The target is a phage regulatory CII family protein from Pseudomonadota.

Target sequence: MKPDQKRRWHAMHARRLIAACGGLDESAGVCRVQKSQLSDYQSPHVEAFMPADVMADLEAYAGEPIYSRALVGELPEAAPVCLTEEVCDVVESAADLQRQVRRALADGSITPAEREALQRSHADLLAELAQVGAELARGA

Starting minibinder sequence: SPSRFEIIYDALRFLAFVIEAFLSSDDDDEQRVLLDAFDAALDAVLFFYDKFLRPDLRRARRERERRRRRRRRG

Co-folded model of the target and the binder:
């Protein structure tokens, strides 16, 4: 994630959390930082990030882990993925791969650039299949 | 007996194997046979999922599309 995208991402989730608490005045009443600092956390133009203890206090007040849930979702090991969604992704990838092969052969022999693209698409398909396989093994 | 997901998973594994063999082949005749096998197997997979999995897949795709839009914001 690029630095300005990171600032916007954090500002968005801080804004969602503060809104869930009832706004800046309400939020300032339940954590150790003042309204001006909370406003900075909401701004994509200021490099100021909400401290973990402030986040915890606001989430406790809001009754929902709005910001911390989003942080967990950014980790490589996200929450369990729906098996139907994973299967849908694999079917779509296989259909896309079929179309790629047909296009490449329509021009004659497959070029080295086309082969590389097909190899990348095949690797993506294998990765998606591995995810489905792991989920099926868990669900058995 | 295997579930609908296990059946389609096994078919998709077969497709992945066929395309790997296709990409590893230098023989035009072998490539044609493998592509025909891939096309036929994919058609069977698409028929099966369209008939038996479509409602679940449509719901999952809608939910995924909604999450993608929220993340990218538009």
């Amino acid at each position: 994630m690029k630095p300005d995208q990171k600032r916007r991402w954090h500002a968005m989730h801080a804004r969602r959390l503060i809104a869930a608490c009832g706004g800046l005045d309400e939020s300032a009443g339940v954590c150790r930082v003042q309204k001006s600092q909370l406003s900075d956390y909401q701004s994509p133009h200021v490099e100021a990030f909400m401290p973990a203890d402030v986040m915890a206090d606001l989430e406790a007040y809001a009754g929902e882990p709005i910001y911390s849930r989003a942080l967990v979702g950014e980790l490589p090991e996200a929450a369990p993925v729906c098996l139907t969604e994973e299967v849908c992704d694999v079917v779509e990838s296989a259909a896309d791969l079929q179309r790629q092969v047909r296009r490449a052969l329509a021009d004659g022999s497959i070029t080295p650039a086309e082969r590389e693209a097909l190899q990348r698409s095949h690797a993506d398909l294998l990765a998606e299949l591995a995810q489905v396989g792991a989920e099926l093994a868990r669900g058995a | 007996s295997p579930s609908r997901f296990e059946i389609i998973y096994d078919a998709l594994r077969f497709l992945a194997f066929v395309i790997e063999a296709f990409l590893s082949s230098d023989d035009d005749d072998e490539q044609r046979v493998l592509l025909d096998a891939f096309d036929a197997a994919l058609d069977a997979v698409l028929f099966f999922y369209d008939k038996f999995l479509r409602p679940d897949l449509r719901r999952a795709r809608r939910e995924r599309e909604r999450r993608r839009r929220r993340r990218r914001r538009g």

All structures and effects on binding described here are computed predictions rather than measurements.

## Candidate 1: Positions 6, 13 and 19

With Glu6Arg, Arg13Gln and Ile19Met, the binder ranks higher, and all three swaps carry forward. Met19, on the binder's first helix, keeps isoleucine's contacts with the target's Leu97 and His122 and also reaches Val101. Arg6 only grazes target Leu136, where glutamate packed, and position 13 stays marginal. Methionine's longer, flexible side chain plausibly fits this largely nonpolar patch better, although its contribution is not isolated.

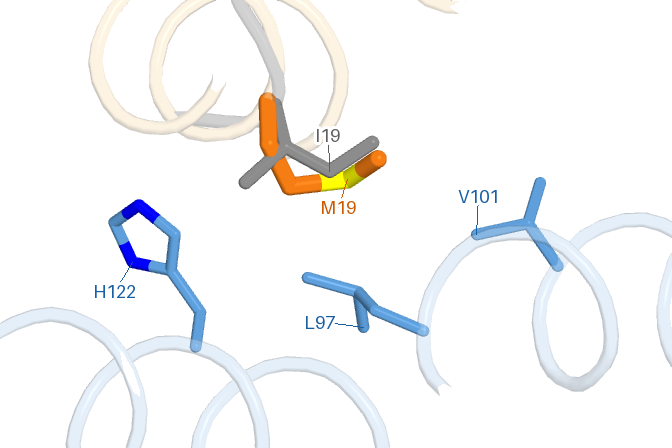
Ile19Met beside target Leu97, Val101 and His122, with the old side chain gray, the new one orange and target residues blue. Each close-up shows one of several predicted models, with close polar atoms joined by dashes; the text counts only contacts that most of the models share.

## Candidate 2: Positions 8, 9 and 38

Ile8Phe, Tyr9Met and Phe38Leu decrease predicted affinity relative to the best design so far. The binder's Tyr9 lay across target Leu129, Val132, Gly133 and Leu136; methionine reaches neither of the last two. As the binder shifts, position 8 moves from target Val87 to Val90, and position 38 from Gln98 to Val101. Losing the broad aromatic face may be part of the cost.

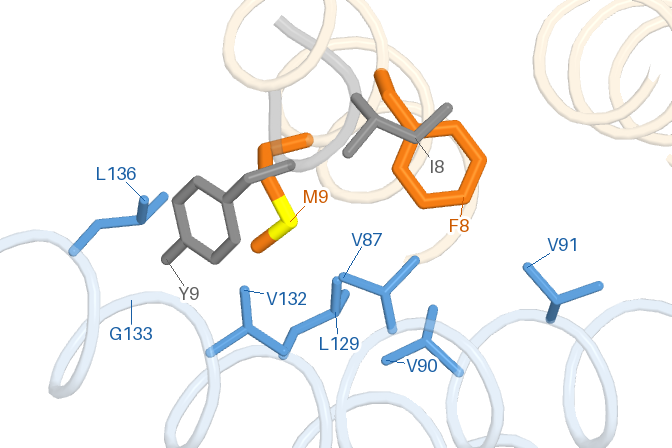
Tyr9Met and Ile8Phe, with target residues including Val87, Val90, Gly133 and Leu136.

## Candidate 3: Positions 19, 31 and 35

The candidate bearing Met19Trp, Gln31Trp and Leu35Trp ranks far lower. Each tryptophan adds packing against the target: Trp19 with Leu118, Trp31 with Leu105 and Ile110, and Trp35 with Gln98 and Leu105. However, binder Phe22 loses target Val101 and Ile110, and the backbone hydrogen bond from binder Ala16 to target His122 disappears. The large rings appear to disturb their neighbours' fit.

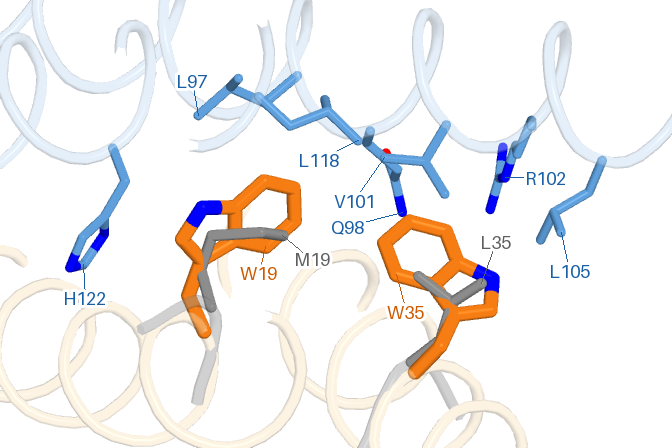
Met19Trp and Leu35Trp near target Val101, Leu105 and Leu118, with the old binder laid onto the new pose.

## Candidate 4: Positions 9, 19 and 56

Predicted affinity decreases sharply with Tyr9Gln, Met19His and Asp56Asn. No reliable complex emerges, so new contacts cannot be read. Tyr9 and Met19 covered largely nonpolar target surfaces around Leu129 and Leu97, which polar replacements probably suit poorly. Asp56, on the binder's second helix, rested against target Thr84.

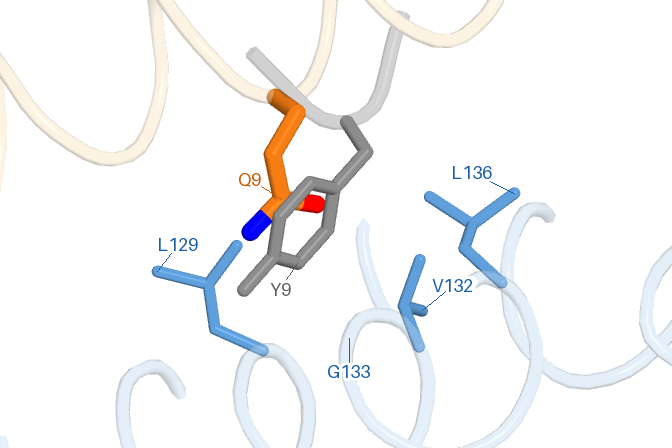
Tyr9Gln with target Leu129, Val132, Gly133 and Leu136.

## Candidate 5: Positions 12, 20 and 49

Leu12Arg, Glu20Leu and Tyr49Phe together rank much lower. The binder's Leu12 nestled among target Val90, Val91 and Leu129; arginine leaves the valines and hydrogen-bonds to the backbone of Leu126. In the shifted complex, binder Phe49 takes over those valines, Leu20 lacks glutamate's contact with target His122, and Phe5 leaves its usual patch. A charge at nonpolar position 12 may drive this rearrangement.

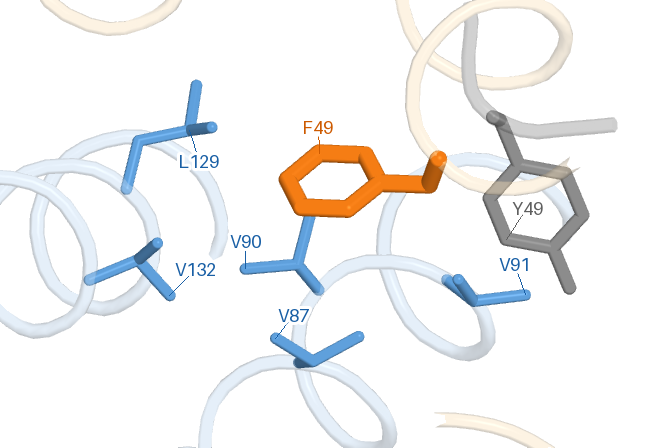
Tyr49Phe near target Val87, Val90, Val91 and Leu129, with the old binder laid onto the new pose.

## Candidate 6: Positions 23, 25 and 49

Combining Leu23Asp, Ser25Glu and Tyr49Ile brings a large decrease in predicted affinity. Asp23 retains a backbone hydrogen bond to target Arg115 but gives up leucine's packing on Leu118, Gln119 and His122. Glu25, in the binder's loop, adds its own backbone bond to Arg115, while position 49 moves from target Cys88 to Val91 as the binder shifts. Neither acid forms a salt bridge, so the lost packing seems poorly compensated.

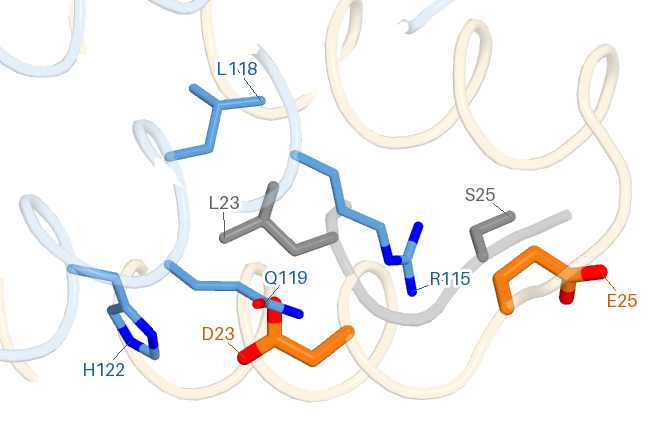
Leu23Asp and Ser25Glu with target Arg115, Leu118, Gln119 and His122.

## Candidate 7: Positions 5, 22 and 39

After Phe5Trp, Phe22Tyr and Asp39Ile, the design ranks far lower. Trp5 touches the same target residues as phenylalanine: Leu83, Thr84 and Val87. Tyr22 trades target Val101 for Leu118, and Ile39 packs against target Arg102 where aspartate formed a salt bridge. The binder also shifts, parting its Leu12 from target Val91 and its Met19 from Val101, which may matter more than any single local change.

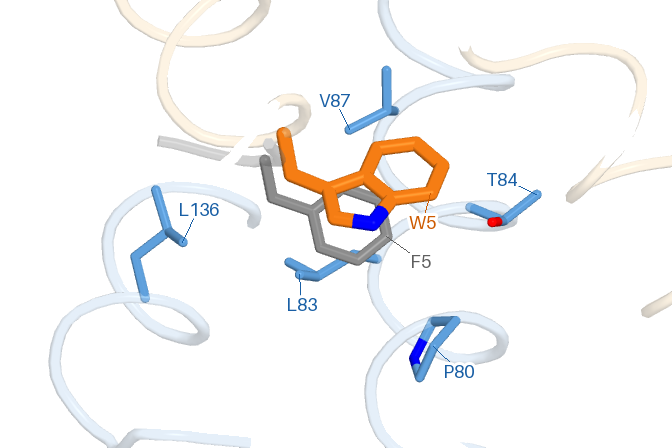
Phe5Trp with target residues including Leu83, Thr84 and Val87.

## Candidate 8: Positions 16, 19, 42 and 61

Ala16Asn, Met19Ile, Leu42Glu and Arg61Tyr cause predicted affinity to decrease steeply. The binder's Leu42 packed against target Ala94, Ala95 and Gln98, a surface that glutamate hardly engages, and Ile19 reaches target Leu125 but loses Val101. Asn16 still hydrogen-bonds to target His122, and Tyr61 finds target Glu92. Placing a carboxylate opposite alanines, which offer it no polar side chain, is a likely liability.

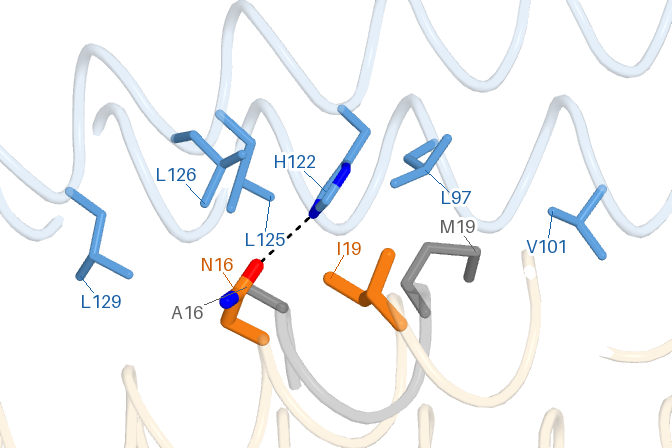
Met19Ile and Ala16Asn, with target residues including Leu97, Val101, His122 and Leu125.

## Candidate 9: Positions 6, 12 and 49

This candidate, with Arg6Trp, Leu12Phe and Tyr49Phe, ranks lower. Trp6 picks up target Gln5 and Arg8, Phe12 exchanges target Val91 for Ala94, and Phe49 moves from target Cys88 to Val87 and Val91. The repositioned binder loses its Ala16 hydrogen bond to target His122 and its Met19 contact with Val101. A ring may fit position 12 less comfortably than leucine.

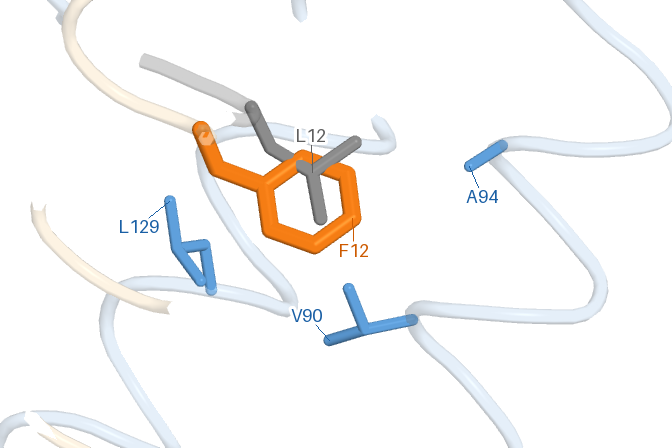
Leu12Phe near target Val90, Ala94 and Leu129, with the old binder laid onto the new pose.

## Candidate 10: Positions 39, 49 and 64

Asp39Thr, Tyr49Phe and Arg64Ala leave predicted affinity essentially unchanged, and the swaps are not kept. The binder's salt bridges to target Arg102 and Glu85 both vanish, although Thr39 preserves a hydrogen bond to target Gln98. Phe49 adds target Val87 to its Cys88 contact. Either the salt bridges contribute little or the added packing offsets their loss.

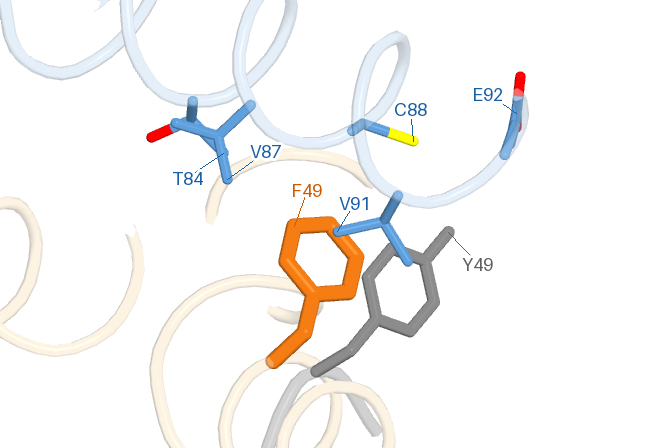
Tyr49Phe with target residues including Val87 and Cys88.

## Candidate 11: Positions 12, 13 and 22

Leu12Tyr, Gln13Glu and Phe22Leu yield a design that ranks much lower. Tyr12 keeps leucine's target partners and adds Ala94, Glu13 remains marginal, and Leu22 holds target Ile110 but loses Val101. Binder Leu42 also loses target Ala95. These modest changes do not explain so large a drop, though a bulky, hydroxyl-bearing ring may sit poorly at position 12.

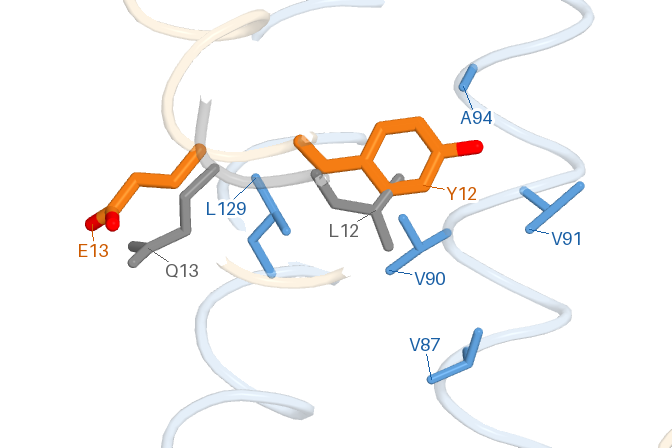
Leu12Tyr and Gln13Glu, with target residues including Val90, Val91, Ala94 and Leu129.

## Candidate 12: Positions 13, 19 and 56

With Gln13Lys, Met19Trp and Asp56Arg, predicted affinity decreases greatly. The binder has no dependable placement, leaving only the old contacts as a guide: Gln13 brushed target Leu129, Asp56 touched Thr84, and Met19 spanned Leu97, Val101 and His122. Both candidates with Trp19 fare badly, suggesting limited room there, though each carries other swaps.

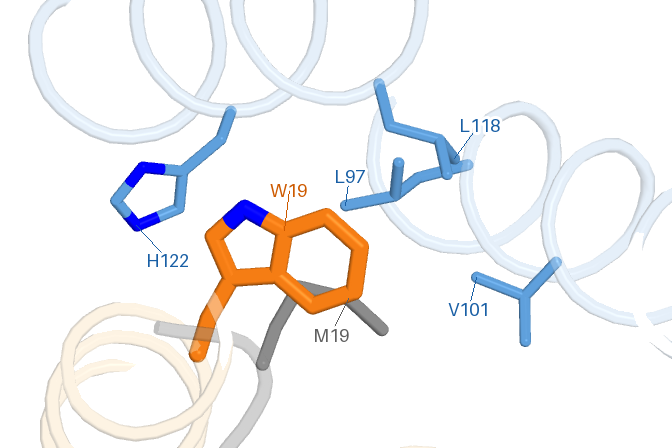
Met19Trp with target Leu97, Val101, Leu118 and His122.

## Candidate 13: Positions 19, 39 and 57

The combination of Met19Ile, Asp39Trp and Leu57Trp ranks far lower. Ile19 again falls short of target Val101. Trp39 leans on target Gln98 without aspartate's hydrogen bond or salt bridge, and Trp57 merely skims target Thr84, whereas leucine packed on Glu85 and Cys88. Each swap removes an interaction, so the losses may accumulate.

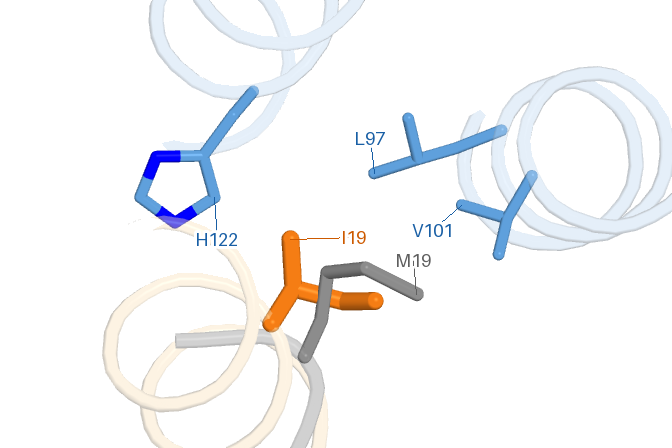
Met19Ile with target Leu97, Val101 and His122.

## Candidate 14: Positions 5, 35 and 49

Phe5Tyr, Leu35Phe and Tyr49Phe increase predicted affinity, and this becomes the best design so far. Tyr5 preserves the packing on target Leu83, Thr84 and Val87 and adds a hydrogen bond to Thr84. Phe35 extends from target Val101 to Gln98 and Arg102, whose long side chains can support a ring, and Phe49 gains target Val87. The benefit probably comes from extending contacts without displacing existing ones, but cannot be assigned to one swap.

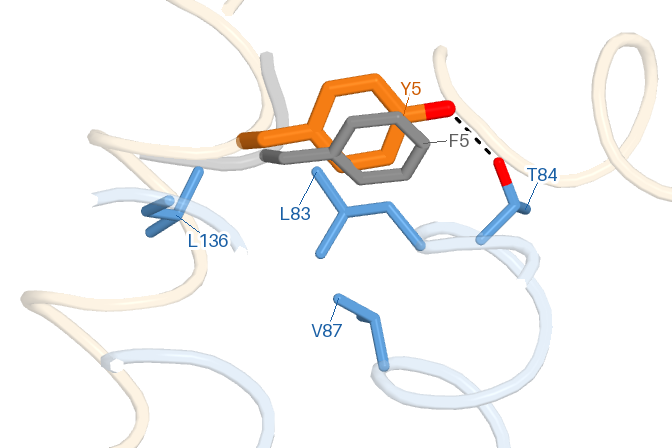
Phe5Tyr with target Leu83, Thr84, Val87 and Leu136.

## Candidate 15: Positions 6, 9 and 12

Introducing Arg6Gln, Tyr9Phe and Leu12Met makes the design rank lower. All three positions keep their target partners, with Phe9 spanning the patch from Leu129 to Leu136 and Met12 touching Val90, Val91 and Leu129. On the binder's second helix, Phe38 loses target Ala94 and Leu42 loses Ala95. That hints at slightly looser packing, but the cause remains unclear.

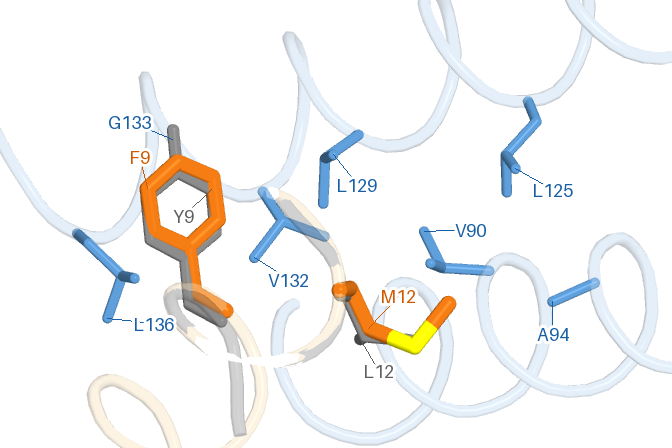
Tyr9Phe and Leu12Met, with target residues including Val90, Leu129, Val132 and Leu136.

## Candidate 16: Positions 16, 35, 38 and 42

A large decrease in predicted affinity follows Ala16His, Phe35Asp, Phe38Thr and Leu42Glu. The prediction yields no convincing complex. The binder's Phe35, Phe38 and Leu42 formed a hydrophobic stripe along the target helix from Ala94 to Arg102, and making it polar probably removes a major source of packing. Histidine at position 16 might also crowd target His122.

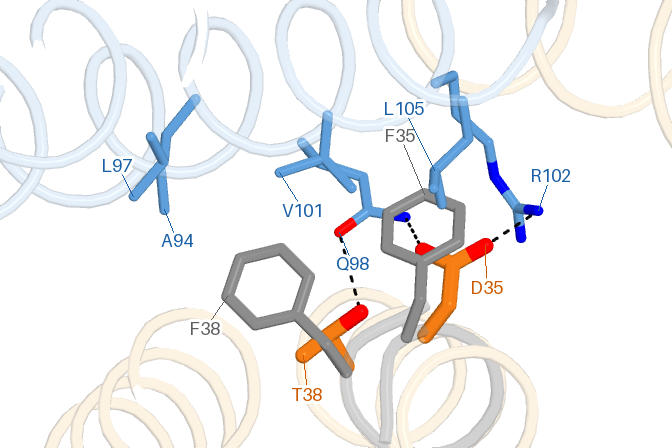
Phe35Asp and Phe38Thr, with target residues including Ala94, Gln98, Val101 and Arg102.

## Candidate 17: Positions 5, 12 and 38

With Tyr5Lys, Leu12Val and Phe38Leu, the design ranks about the same and is set aside. Lys5 keeps tyrosine's packing partners, presumably through its hydrocarbon stem, but loses the hydrogen bond to target Thr84. Val12 gives up target Val91, and Leu38 trades Ala94 for Val101. A shift brings binder Leu15, Met19 and Phe22 against target Ala94, Leu118 and Leu105, respectively, which may compensate.

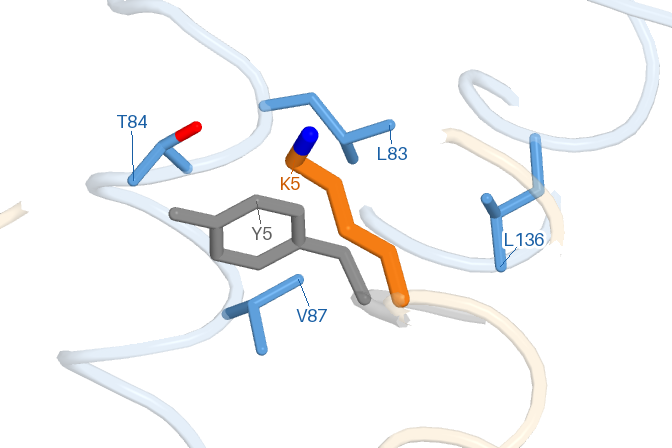
Tyr5Lys near target Leu83, Thr84 and Val87, with the old binder laid onto the new pose.

## Candidate 18: Positions 11, 22, 46 and 60

Ala11Met, Phe22Leu, Leu46Gln and Ala60Gln rank higher, and all four are retained. Gln60 packs on target Val81 and hydrogen-bonds to Thr84, where alanine only grazed Cys82. Gln46 loosens its hold on target Val91, but binder Val45 now packs there. Leu22 keeps target Val101 and releases Ile110, binder Arg32 gains a hydrogen bond to the backbone of target Leu105, and Met11 makes no lasting contact. The new hydrogen bonds may explain the gain. Phe22Leu also appears in low-ranking candidate 11, so its own effect is unresolved.

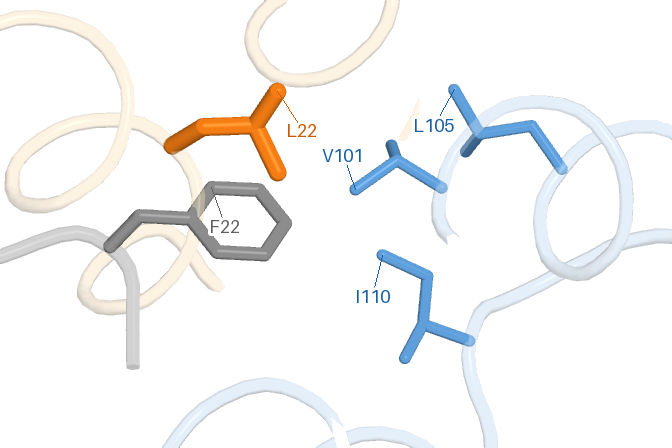
Phe22Leu with target Val101, Leu105 and Ile110.

## The resulting design

The best design overall is candidate 18, which also carries the swaps of candidates 1 and 14. It ranks far higher than the starting binder, and its interface is predicted with confidence.

Final sequence: SPSRYRIIYDMLQFLAFVMEALLSSDDDDEQRVLFDAFDAALDAVQFFFDKFLRPDLRRQRRERERRRRRRRRG

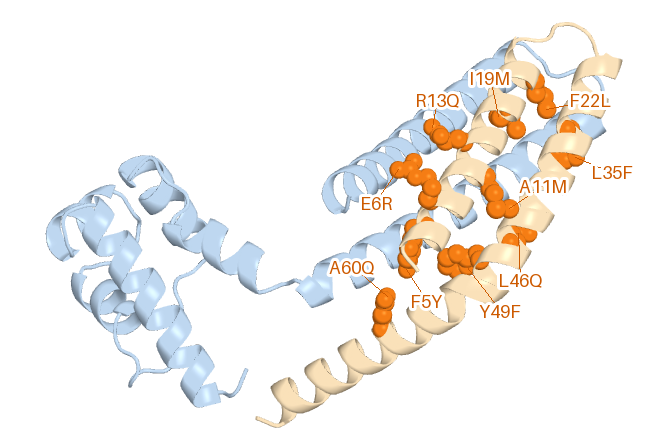
The final complex, with the target pale blue, the binder pale orange and side chains that differ from the start as orange spheres.

The predictions favor two binder helices laying well-fitted hydrophobic side chains along the target's helices, though grouped swaps make each individual preference an inference. On the first helix, they favor Tyr9 across target Leu129 to Leu136, a compact aliphatic residue such as Leu12 beside target Val90, flexible Met19 reaching target Leu97 and Val101, and Leu23 against target Leu118 and His122. Small Ala16 suits the close approach to target His122. Position 5 needs to cover target Leu83 and Val87, which tyrosine does while hydrogen-bonding to Thr84.

On the second helix, the predictions favor Phe35 near target Val101, phenylalanine or possibly leucine at position 38, Leu42 opposite target Ala94 and Ala95, and Phe49 and Leu57 around target Cys88. Polar partners suit target Thr84 and Gln98, as binder Gln60 and Asp39 illustrate, while the salt bridges to target Arg102 and Glu85 appear negotiable.

The predictions disfavor charges at binder positions 12, 23, 35 and 42, rings at 12 and 19, and larger polar residues at 16. Every candidate introducing tryptophan ranks lower, suggesting that extra bulk is best avoided unless the neighbouring contacts survive it.